Recognition of a cupin domain by a helical minibinder

The site considered here, on the (S)-ureidoglycine aminohydrolase cupin domain-containing protein of Phlebopus sp. FC_14, poses a problem of mixed chemistry. It consists largely of loops, in which aliphatic side chains lie among amides, charged groups and exposed backbone. A partner gains by covering nonpolar surface, but pays for any polar group that it strips of water and leaves unpaired.

The target sequence is: MPCHVKKAQSLFPTLTPVIHTFAIQELLGHAEKENPATFGIFTIDGGNPTSYNKLPFHGFVVVTEGQGFVEDLDKPGQSTTMEVGDILHVHPGTSFRWGSTTKCKGFYVHLKALGDPVFVNGLY

The starting minibinder, of 90 residues, is: SEVARLLAELRRLLQQAIRLLIRMNRRMAAGEGGVTEREIERVEDMYREIQYAQVELLGSEEEVSEEELQRVQALVDRVRAELREIARNQ

Here is the predicted structure of the unmutated complex.
């Protein structure tokens, strides 16, 4: 089976926001029924945070540059700073908010089928 | 390059599809007419087509055939037109 390497660093500057200051790009993954996964990159600039209503899958985030914050909306007012190398796990059913006062970028994994638009449904 | 150009076009279309889905979902939840489940499904299908095309081009940049480039260009043209049509109704 082939090993695929995606050279992602040069792709970060090509991203443009899809909502508020949040940008996202799926890069690879699969849609097999067992253990579907989609991997990609994100950027967040300073400005209005992005909110999410009830994530329908497991999500994982690694910050590779800058810093951001995340807030569990079921525990409002309690945000956690995310710095380079920090890892976030968002469980299914979680409502949350994220942003940056300056700039944040990194990688994410959504345990969902590649090409499935379901992530868009909860963005606000 | 032609691959880079098509990737830029697909990126712009993906952004448009996402923004349109966000607006359509918001209107559907608010009970505001002018949005149907079928229209949402059409945009979701285009989202999937755009994403698969992007991943394909990013994985095969140096070995993309002229036939594949023509297929992706046709996809770009169709999706651009369909998104404009749906957006006019929003």
């Amino acid at each position: 089976m082939p090993c695929h390497v995606k050279k992602a660093q040069s792709l970060f500057p090509t991203l443009t926001p899809v909502i508020h200051t949040f940008a996202i790009q799926e890069l690879l993954g699969h849609a097999e029924k067992e253990n579907p996964a989609t991997f990609g990159i994100f950027t967040i600039d300073g400005g209005n945070p992005t909110s999410y209503n009830k994530l329908p899958f497991h999500g994982f985030v690694v910050v590779t540059e800058g810093q951001g914050f995340v807030e569990d909306l079921d525990k409002p007012g309690q945000s956690t700073t995310m710095e380079v190398g920090d890892i976030l796990h968002v469980h299914p059913g979680t409502s949350f908010r994220w942003g940056s006062t300056t700039k944040c970028k990194g990688f994410y994994v959504h345990l969902k089928a590649l090409g499935d638009p379901v992530f868009v449904n909860g963005l606000y | 390059s032609e691959v880079a150009r098509l990737l830029a076009e697909l990126r712009r279309l993906l952004q448009q599809a996402i923004r349109l889905l966000i607006r359509m979902n918001r209107r559907m939840a608010a009970g505001e007419g002018g949005v149907t489940e079928r229209e949402i499904e059409r945009v979701e299908d285009m989202y999937r087509e755009i994403q698969y095309a992007q991943v394909e081009l990013l994985g095969s940049e140096e070995e993309v055939s002229e036939e594949e480039l023509q297929r992706v260009q046709a996809l770009v043209d169709r999706v651009r037109a369909e998104l404009r049509e749906i957006a006019r109704n929003q």

All structures and binding effects described here are computed, and none has been measured.

The binder presents two helices. On the first, I18, L21 and I22 gather around target V120, while Q15, R19 and N25 form hydrogen bonds. On the second, Y47, R48, Q51, Y52 and V55 cover the target segment from L114 to P117. Just beyond that helix, binder L58 rests against target K6.

The first design carries I18→T + L58→I, and predicted binding is improved. Binder T18 meets target V18 and V120, as the isoleucine did. In the loop, I58 forms a backbone hydrogen bond to target K6 and reaches target L11, Q25 and L27. Binder V55 also gains target L27, and binder Y47 exchanges a hydrogen bond to target E26 for contact with target V120. Better nonpolar packing around the loop is a plausible cause, although the two mutations are not separated. This design becomes the current lead.

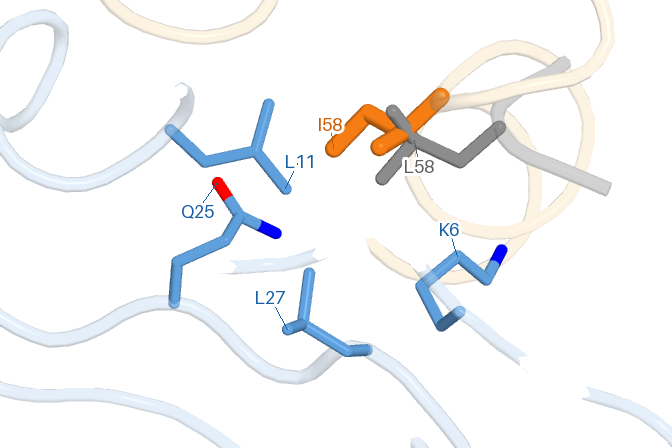
Binder L58→I beside target K6, L11, Q25 and L27, with the old side chain in gray, the new one in orange and target residues in blue. Here and below, any dashes link polar atoms that lie close in one sampled model; the discussion ignores those that don't recur across predictions.

With N25→H + E56→Q, predicted binding is unchanged. Histidine, like asparagine, can donate or accept a hydrogen bond, and it keeps the bond to target N121 while adding some packing. Binder position 56 has no persistent contact as either acid or amide. The lead is retained.

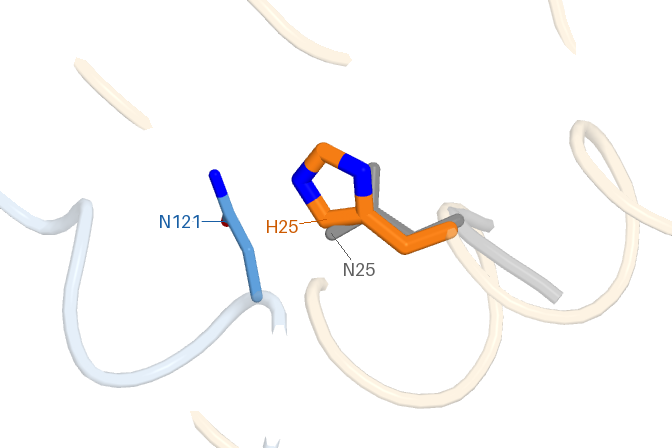
Binder N25→H beside target N121.

The pair Y47→F + Q51→Y is predicted to be severely damaging. Binder F47 stays on target P117 but trades target V120 for G115. Y51 keeps the glutamine's contacts with target E26 and G115 and adds L114. Farther along, binder V55 loses target L27, and I58 loses its backbone bond to target K6. Fitting a ring at position 51 may displace the end of the helix, though the missing hydroxyl at 47 could also contribute.

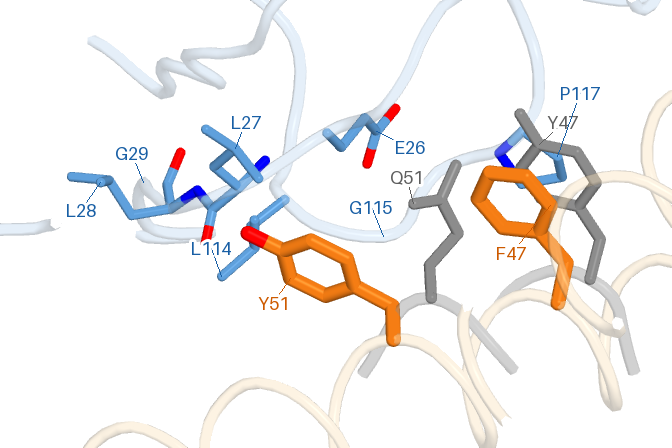
Binder Y47→F + Q51→Y among target residues including E26, L114, G115 and P117.

Predicted binding is also greatly reduced by R11→L + Q51→R. Binder position 11 only grazes the target before and after. R51 forms a salt bridge with target E26, but the hydrogen bonds from binder Q54 to target Q25 and from the V55 backbone to target K6 disappear. The new charge pair apparently fails to compensate for disturbing its neighbours.

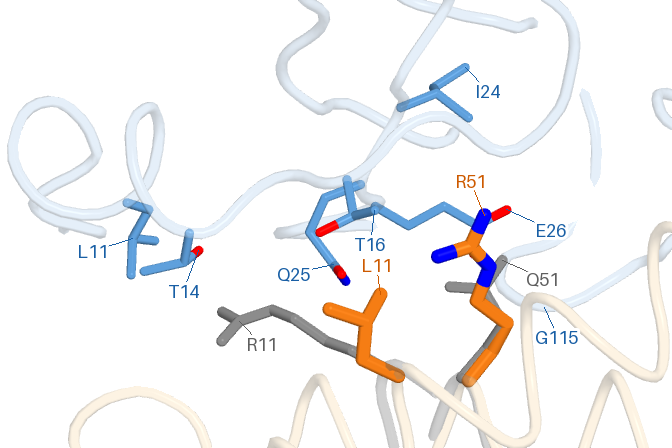
Binder R11→L + Q51→R with target residues including T14, Q25, E26 and G115.

The design with L21→N + Y47→R shows a large reduction in predicted binding. Binder L21 lay against target V120, which the polar asparagine scarcely reaches. R47 still meets V120, but replaces ring packing on target P117 with a hydrogen bond to its backbone. Both mutations put polar groups beside a nonpolar patch, which probably accounts for the cost. Binder I58 again loses its backbone bond to target K6.

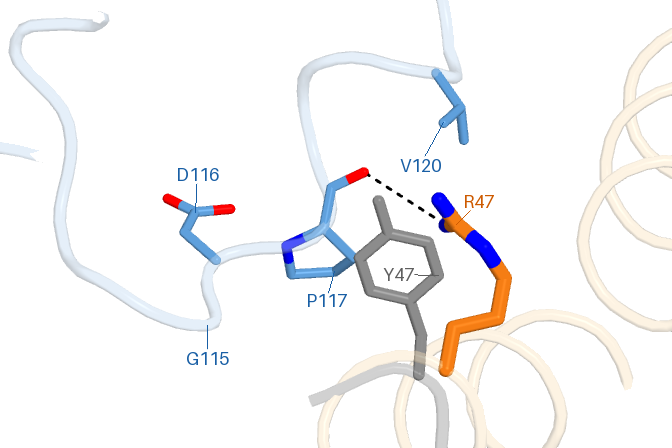
Binder Y47→R beside target G115, D116, P117 and V120.

R11→K + R19→Q is predicted to be tolerated. In place of two lightly engaged arginines on the first helix, K11 hydrogen-bonds to target T16 and the T14 backbone, and Q19 to the target V18 backbone. Meanwhile binder T18 loses target V18, and binder L21 loses target V120. The polar gains and packing losses may cancel, and the lead stays as it is.

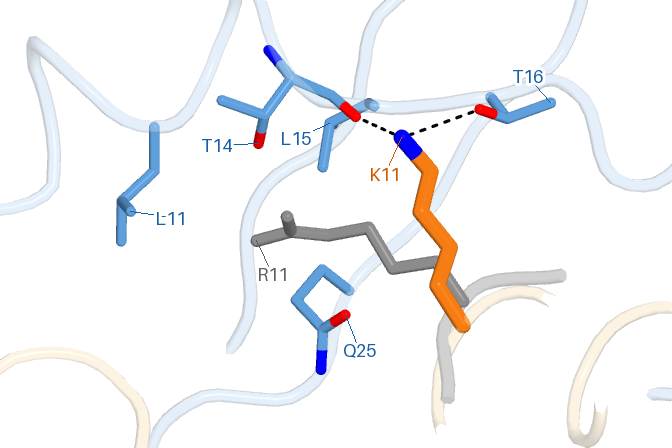
Binder R11→K near target L11, T14, L15, T16 and Q25.

Combining R26→K + Q51→Y sharply reduces predicted binding. The lysine gives up only a glancing contact with target Y124. Binder Y51 remains against target E26 and G115 and bonds to the E26 backbone, but binder I58 parts from target L27. Each design with a larger residue at 51 has now lost contacts near the end of the second helix, which suggests that there is little room beyond a glutamine.

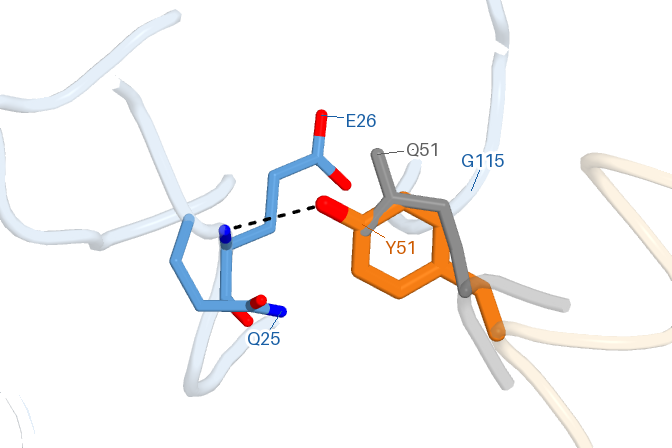
Binder Q51→Y beside target Q25, E26 and G115.

The mutations E44→S + Q54→M are predicted to be advantageous. Both loosen a direct contact: serine only brushes target P117, where glutamate had packed, and methionine gives up the hydrogen bond to target Q25. Binder Q51 now bonds to Q25 instead. Removing a carboxylate from beside a proline may lower the cost of desolvation, but the contacts do not clearly explain the gain. Both mutations pass into the current lead.

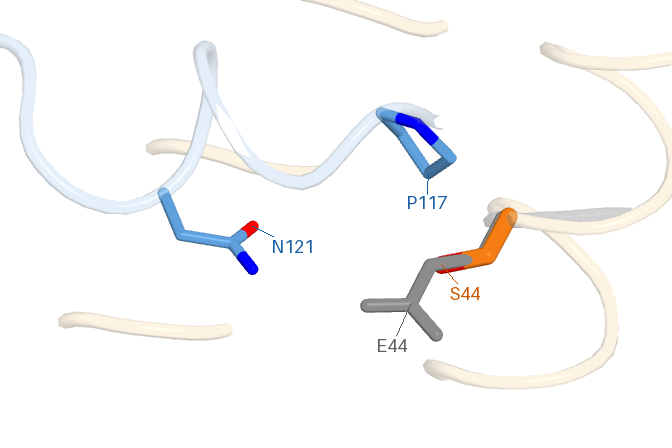
Binder E44→S near target P117 and N121.

With I22→E + Y47→M, predicted binding is greatly reduced. No reliable arrangement of the complex emerges, so the new contacts are unknown. In the lead, binder I22 covers target V120 and L123, and Y47 covers target G115, P117 and V120. Adding a charge and removing a ring presumably undermines this cluster from both helices.

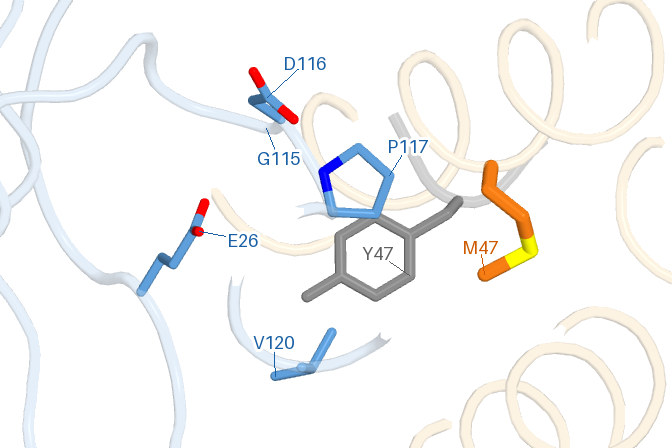
Binder Y47→M with target E26, G115, D116, P117 and V120.

Y47→E + V55→F is likewise predicted to be highly damaging. Again the binder cannot be placed with confidence. Glutamate is a poor chemical substitute for a ring lying on proline and valine, and phenylalanine may be too large for the space that binder V55 fills by target L27 and L114. Either mutation could be responsible.

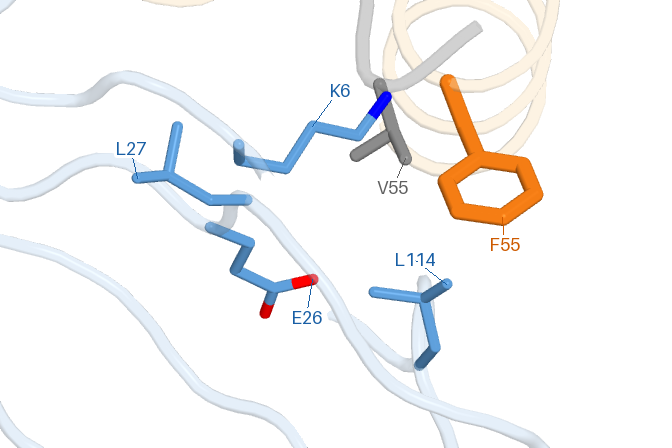
Binder V55→F with target K6, E26, L27 and L114.

Predicted binding is reduced in the design bearing N25→L + R48→Y. Leucine still touches target N121 but cannot supply the side-chain hydrogen bond. Tyrosine lies against target G115, as arginine did, yet its neighbours shift: binder Y52 gains G115, Y47 loses it, and Q51 loses its bond to target Q25. The missing hydrogen bonds offer a reasonable explanation.

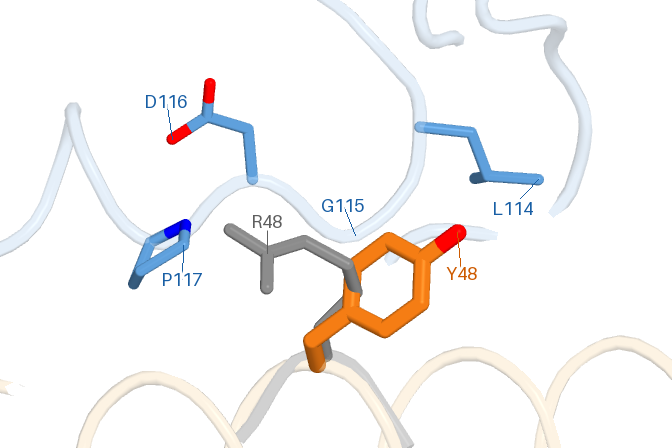
Binder R48→Y beside target L114, G115, D116 and P117.

The combination I22→Y + Y47→F is predicted to be damaging. Binder F47 keeps all the tyrosine's partners and adds target D116. Y22, however, loses target V120 and only skims L123, while binder T18 and L21 come away from target V18 and V120, respectively. This pattern points to a poor fit of the ring on the first helix, without excluding a cost from F47.

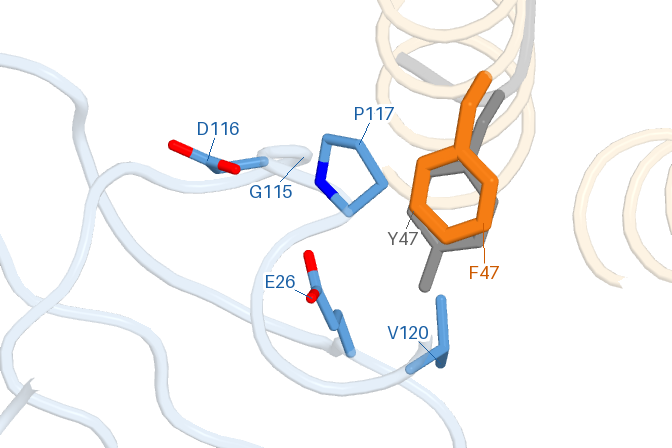
Binder Y47→F among target E26, G115, D116, P117 and V120.

N25→Q + Y47→W also reduces predicted binding. Glutamine preserves the hydrogen bond and packing with target N121, and tryptophan adds target E26 and D116 to the tyrosine's contacts. The contacts show no evident loss, although an indole might shield those two acidic residues from water at some cost.

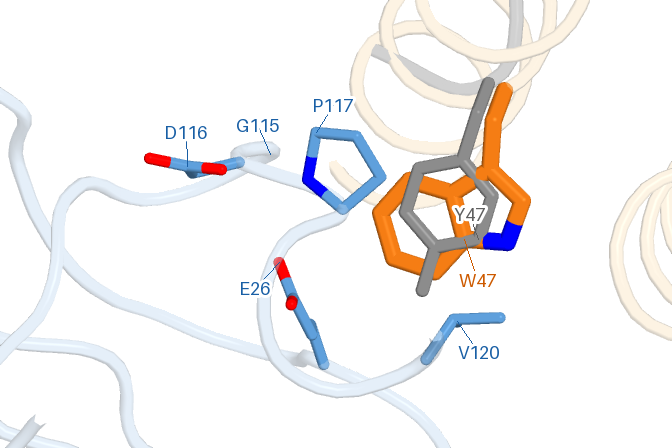
Binder Y47→W among target E26, G115, D116, P117 and V120.

With Q15→I + M54→L, predicted binding is improved. Binder position 15 exchanges a hydrogen bond to the target P17 backbone for packing against target T16, whose methyl group can suit an aliphatic neighbour. Binder I22 gains target I19, though I58 loses target Q25. L54, like the methionine, hardly meets Q25. The contacts suggest a better seated first helix, but neither mutation is tested alone. This design is the new lead.

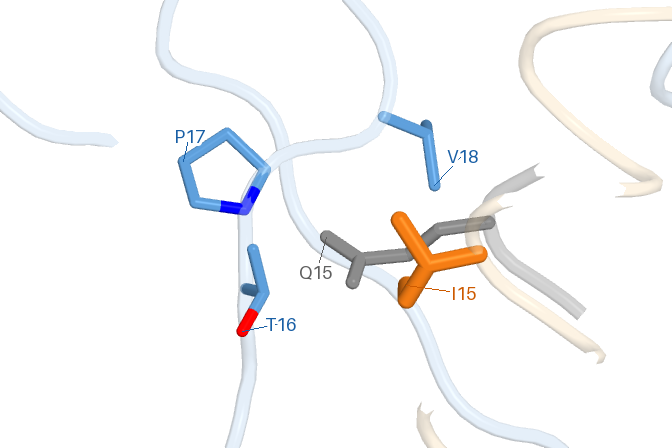
Binder Q15→I beside target T16, P17 and V18.

The pair L21→R + V55→E is predicted to be damaging. Both residues find polar partners, R21 in a hydrogen bond to target N121 and E55 in a salt bridge with target K6. However, position 55 no longer contacts target E26 or L27, binder I58 also loses L27, and binder I22 loses target L123. The forfeited packing seems to be worth more than the added polar interactions.

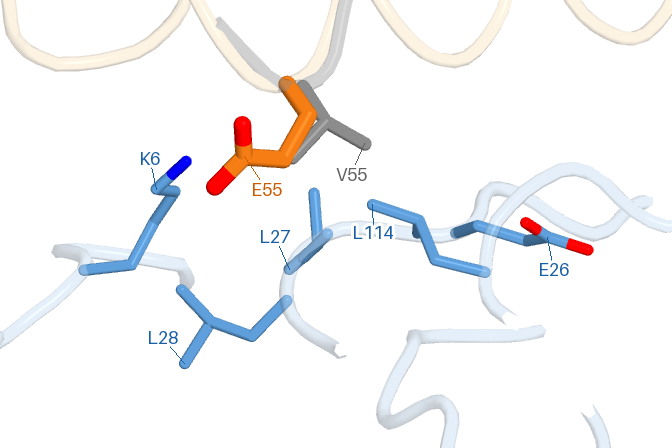
Binder V55→E among target K6, E26, L27, L28 and L114.

R26→Q + R48→I leaves predicted binding unchanged. Binder position 26 remains at the fringe, near target Y124. I48 rests on target P117 instead of G115, and contact with G115 passes from binder Y47 to Y52. This looks like an even exchange, and neither mutation is carried forward.

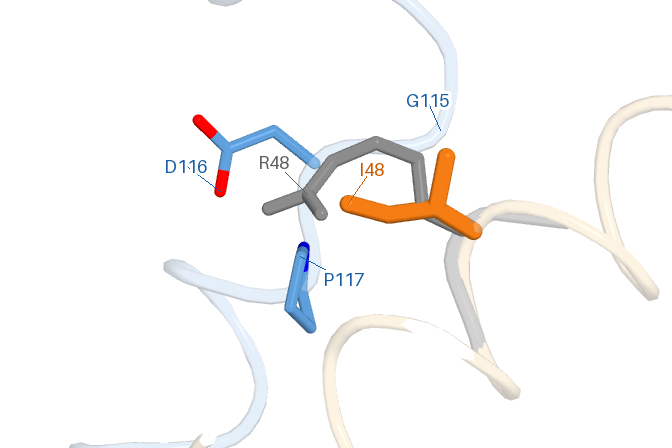
Binder R48→I beside target G115, D116 and P117.

The design with N25→H + Y52→K is predicted to be tolerated. Histidine again preserves the interactions with target N121. Lysine abandons both the tyrosine's packing on target L114 and its bond to that residue's backbone, while binder R48 shifts to target P117 and I58 regains target Q25. Binder Y52 thus appears dispensable in this setting. The lead is kept.

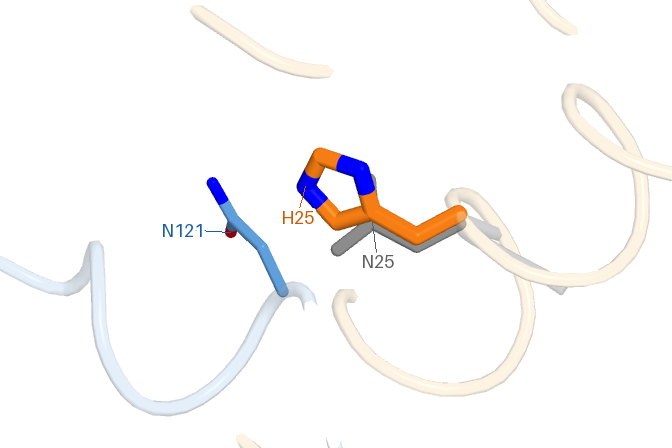
Binder N25→H next to target N121.

The best design overall carries Q15→I + I18→T + E44→S + Q54→L + L58→I. Its predicted binding is greatly improved over the start, and its interface is modelled with confidence.

Its sequence is: SEVARLLAELRRLLIQATRLLIRMNRRMAAGEGGVTEREIERVSDMYREIQYALVELIGSEEEVSEEELQRVQALVDRVRAELREIARNQ

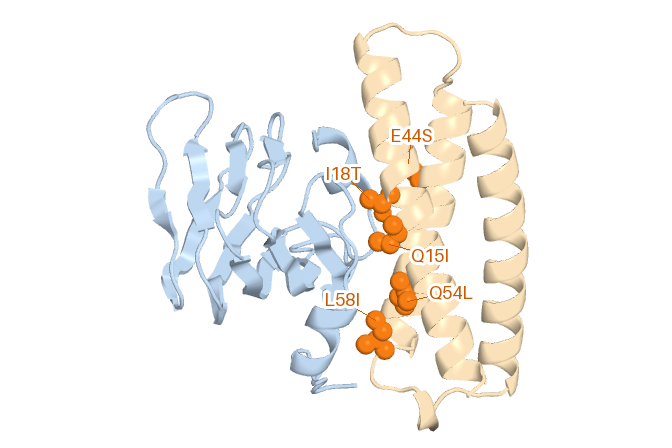
The whole final complex, with the target in pale blue, the binder in pale orange and side chains that differ from the start as orange spheres.

Because the mutations come in pairs, the preferences of single positions are inferences. The predictions favor two areas of close nonpolar packing. In one, binder T18, L21, I22 and Y47 surround target V120, with the tyrosine also covering target P117 and I15 nearby on target T16. In the other, the compact, branched V55 and I58 of the binder cover target L27 while their backbone bonds to target K6. The favored polar contacts are neutral: glutamine at binder 51 for target Q25, and asparagine or histidine at binder 25 for target N121. Serine at binder 44 and leucine at 54 suit the margins, and binder positions 11, 19, 26, 48, 52 and 56 accept at least some substitution.

The predictions disfavor replacing binder Y47, even with another aromatic residue, enlarging Q51, making L21 polar, or putting a charge or a ring in place of I22 or V55. They also argue against pursuing salt bridges to target K6 or E26 at the expense of the surrounding fit.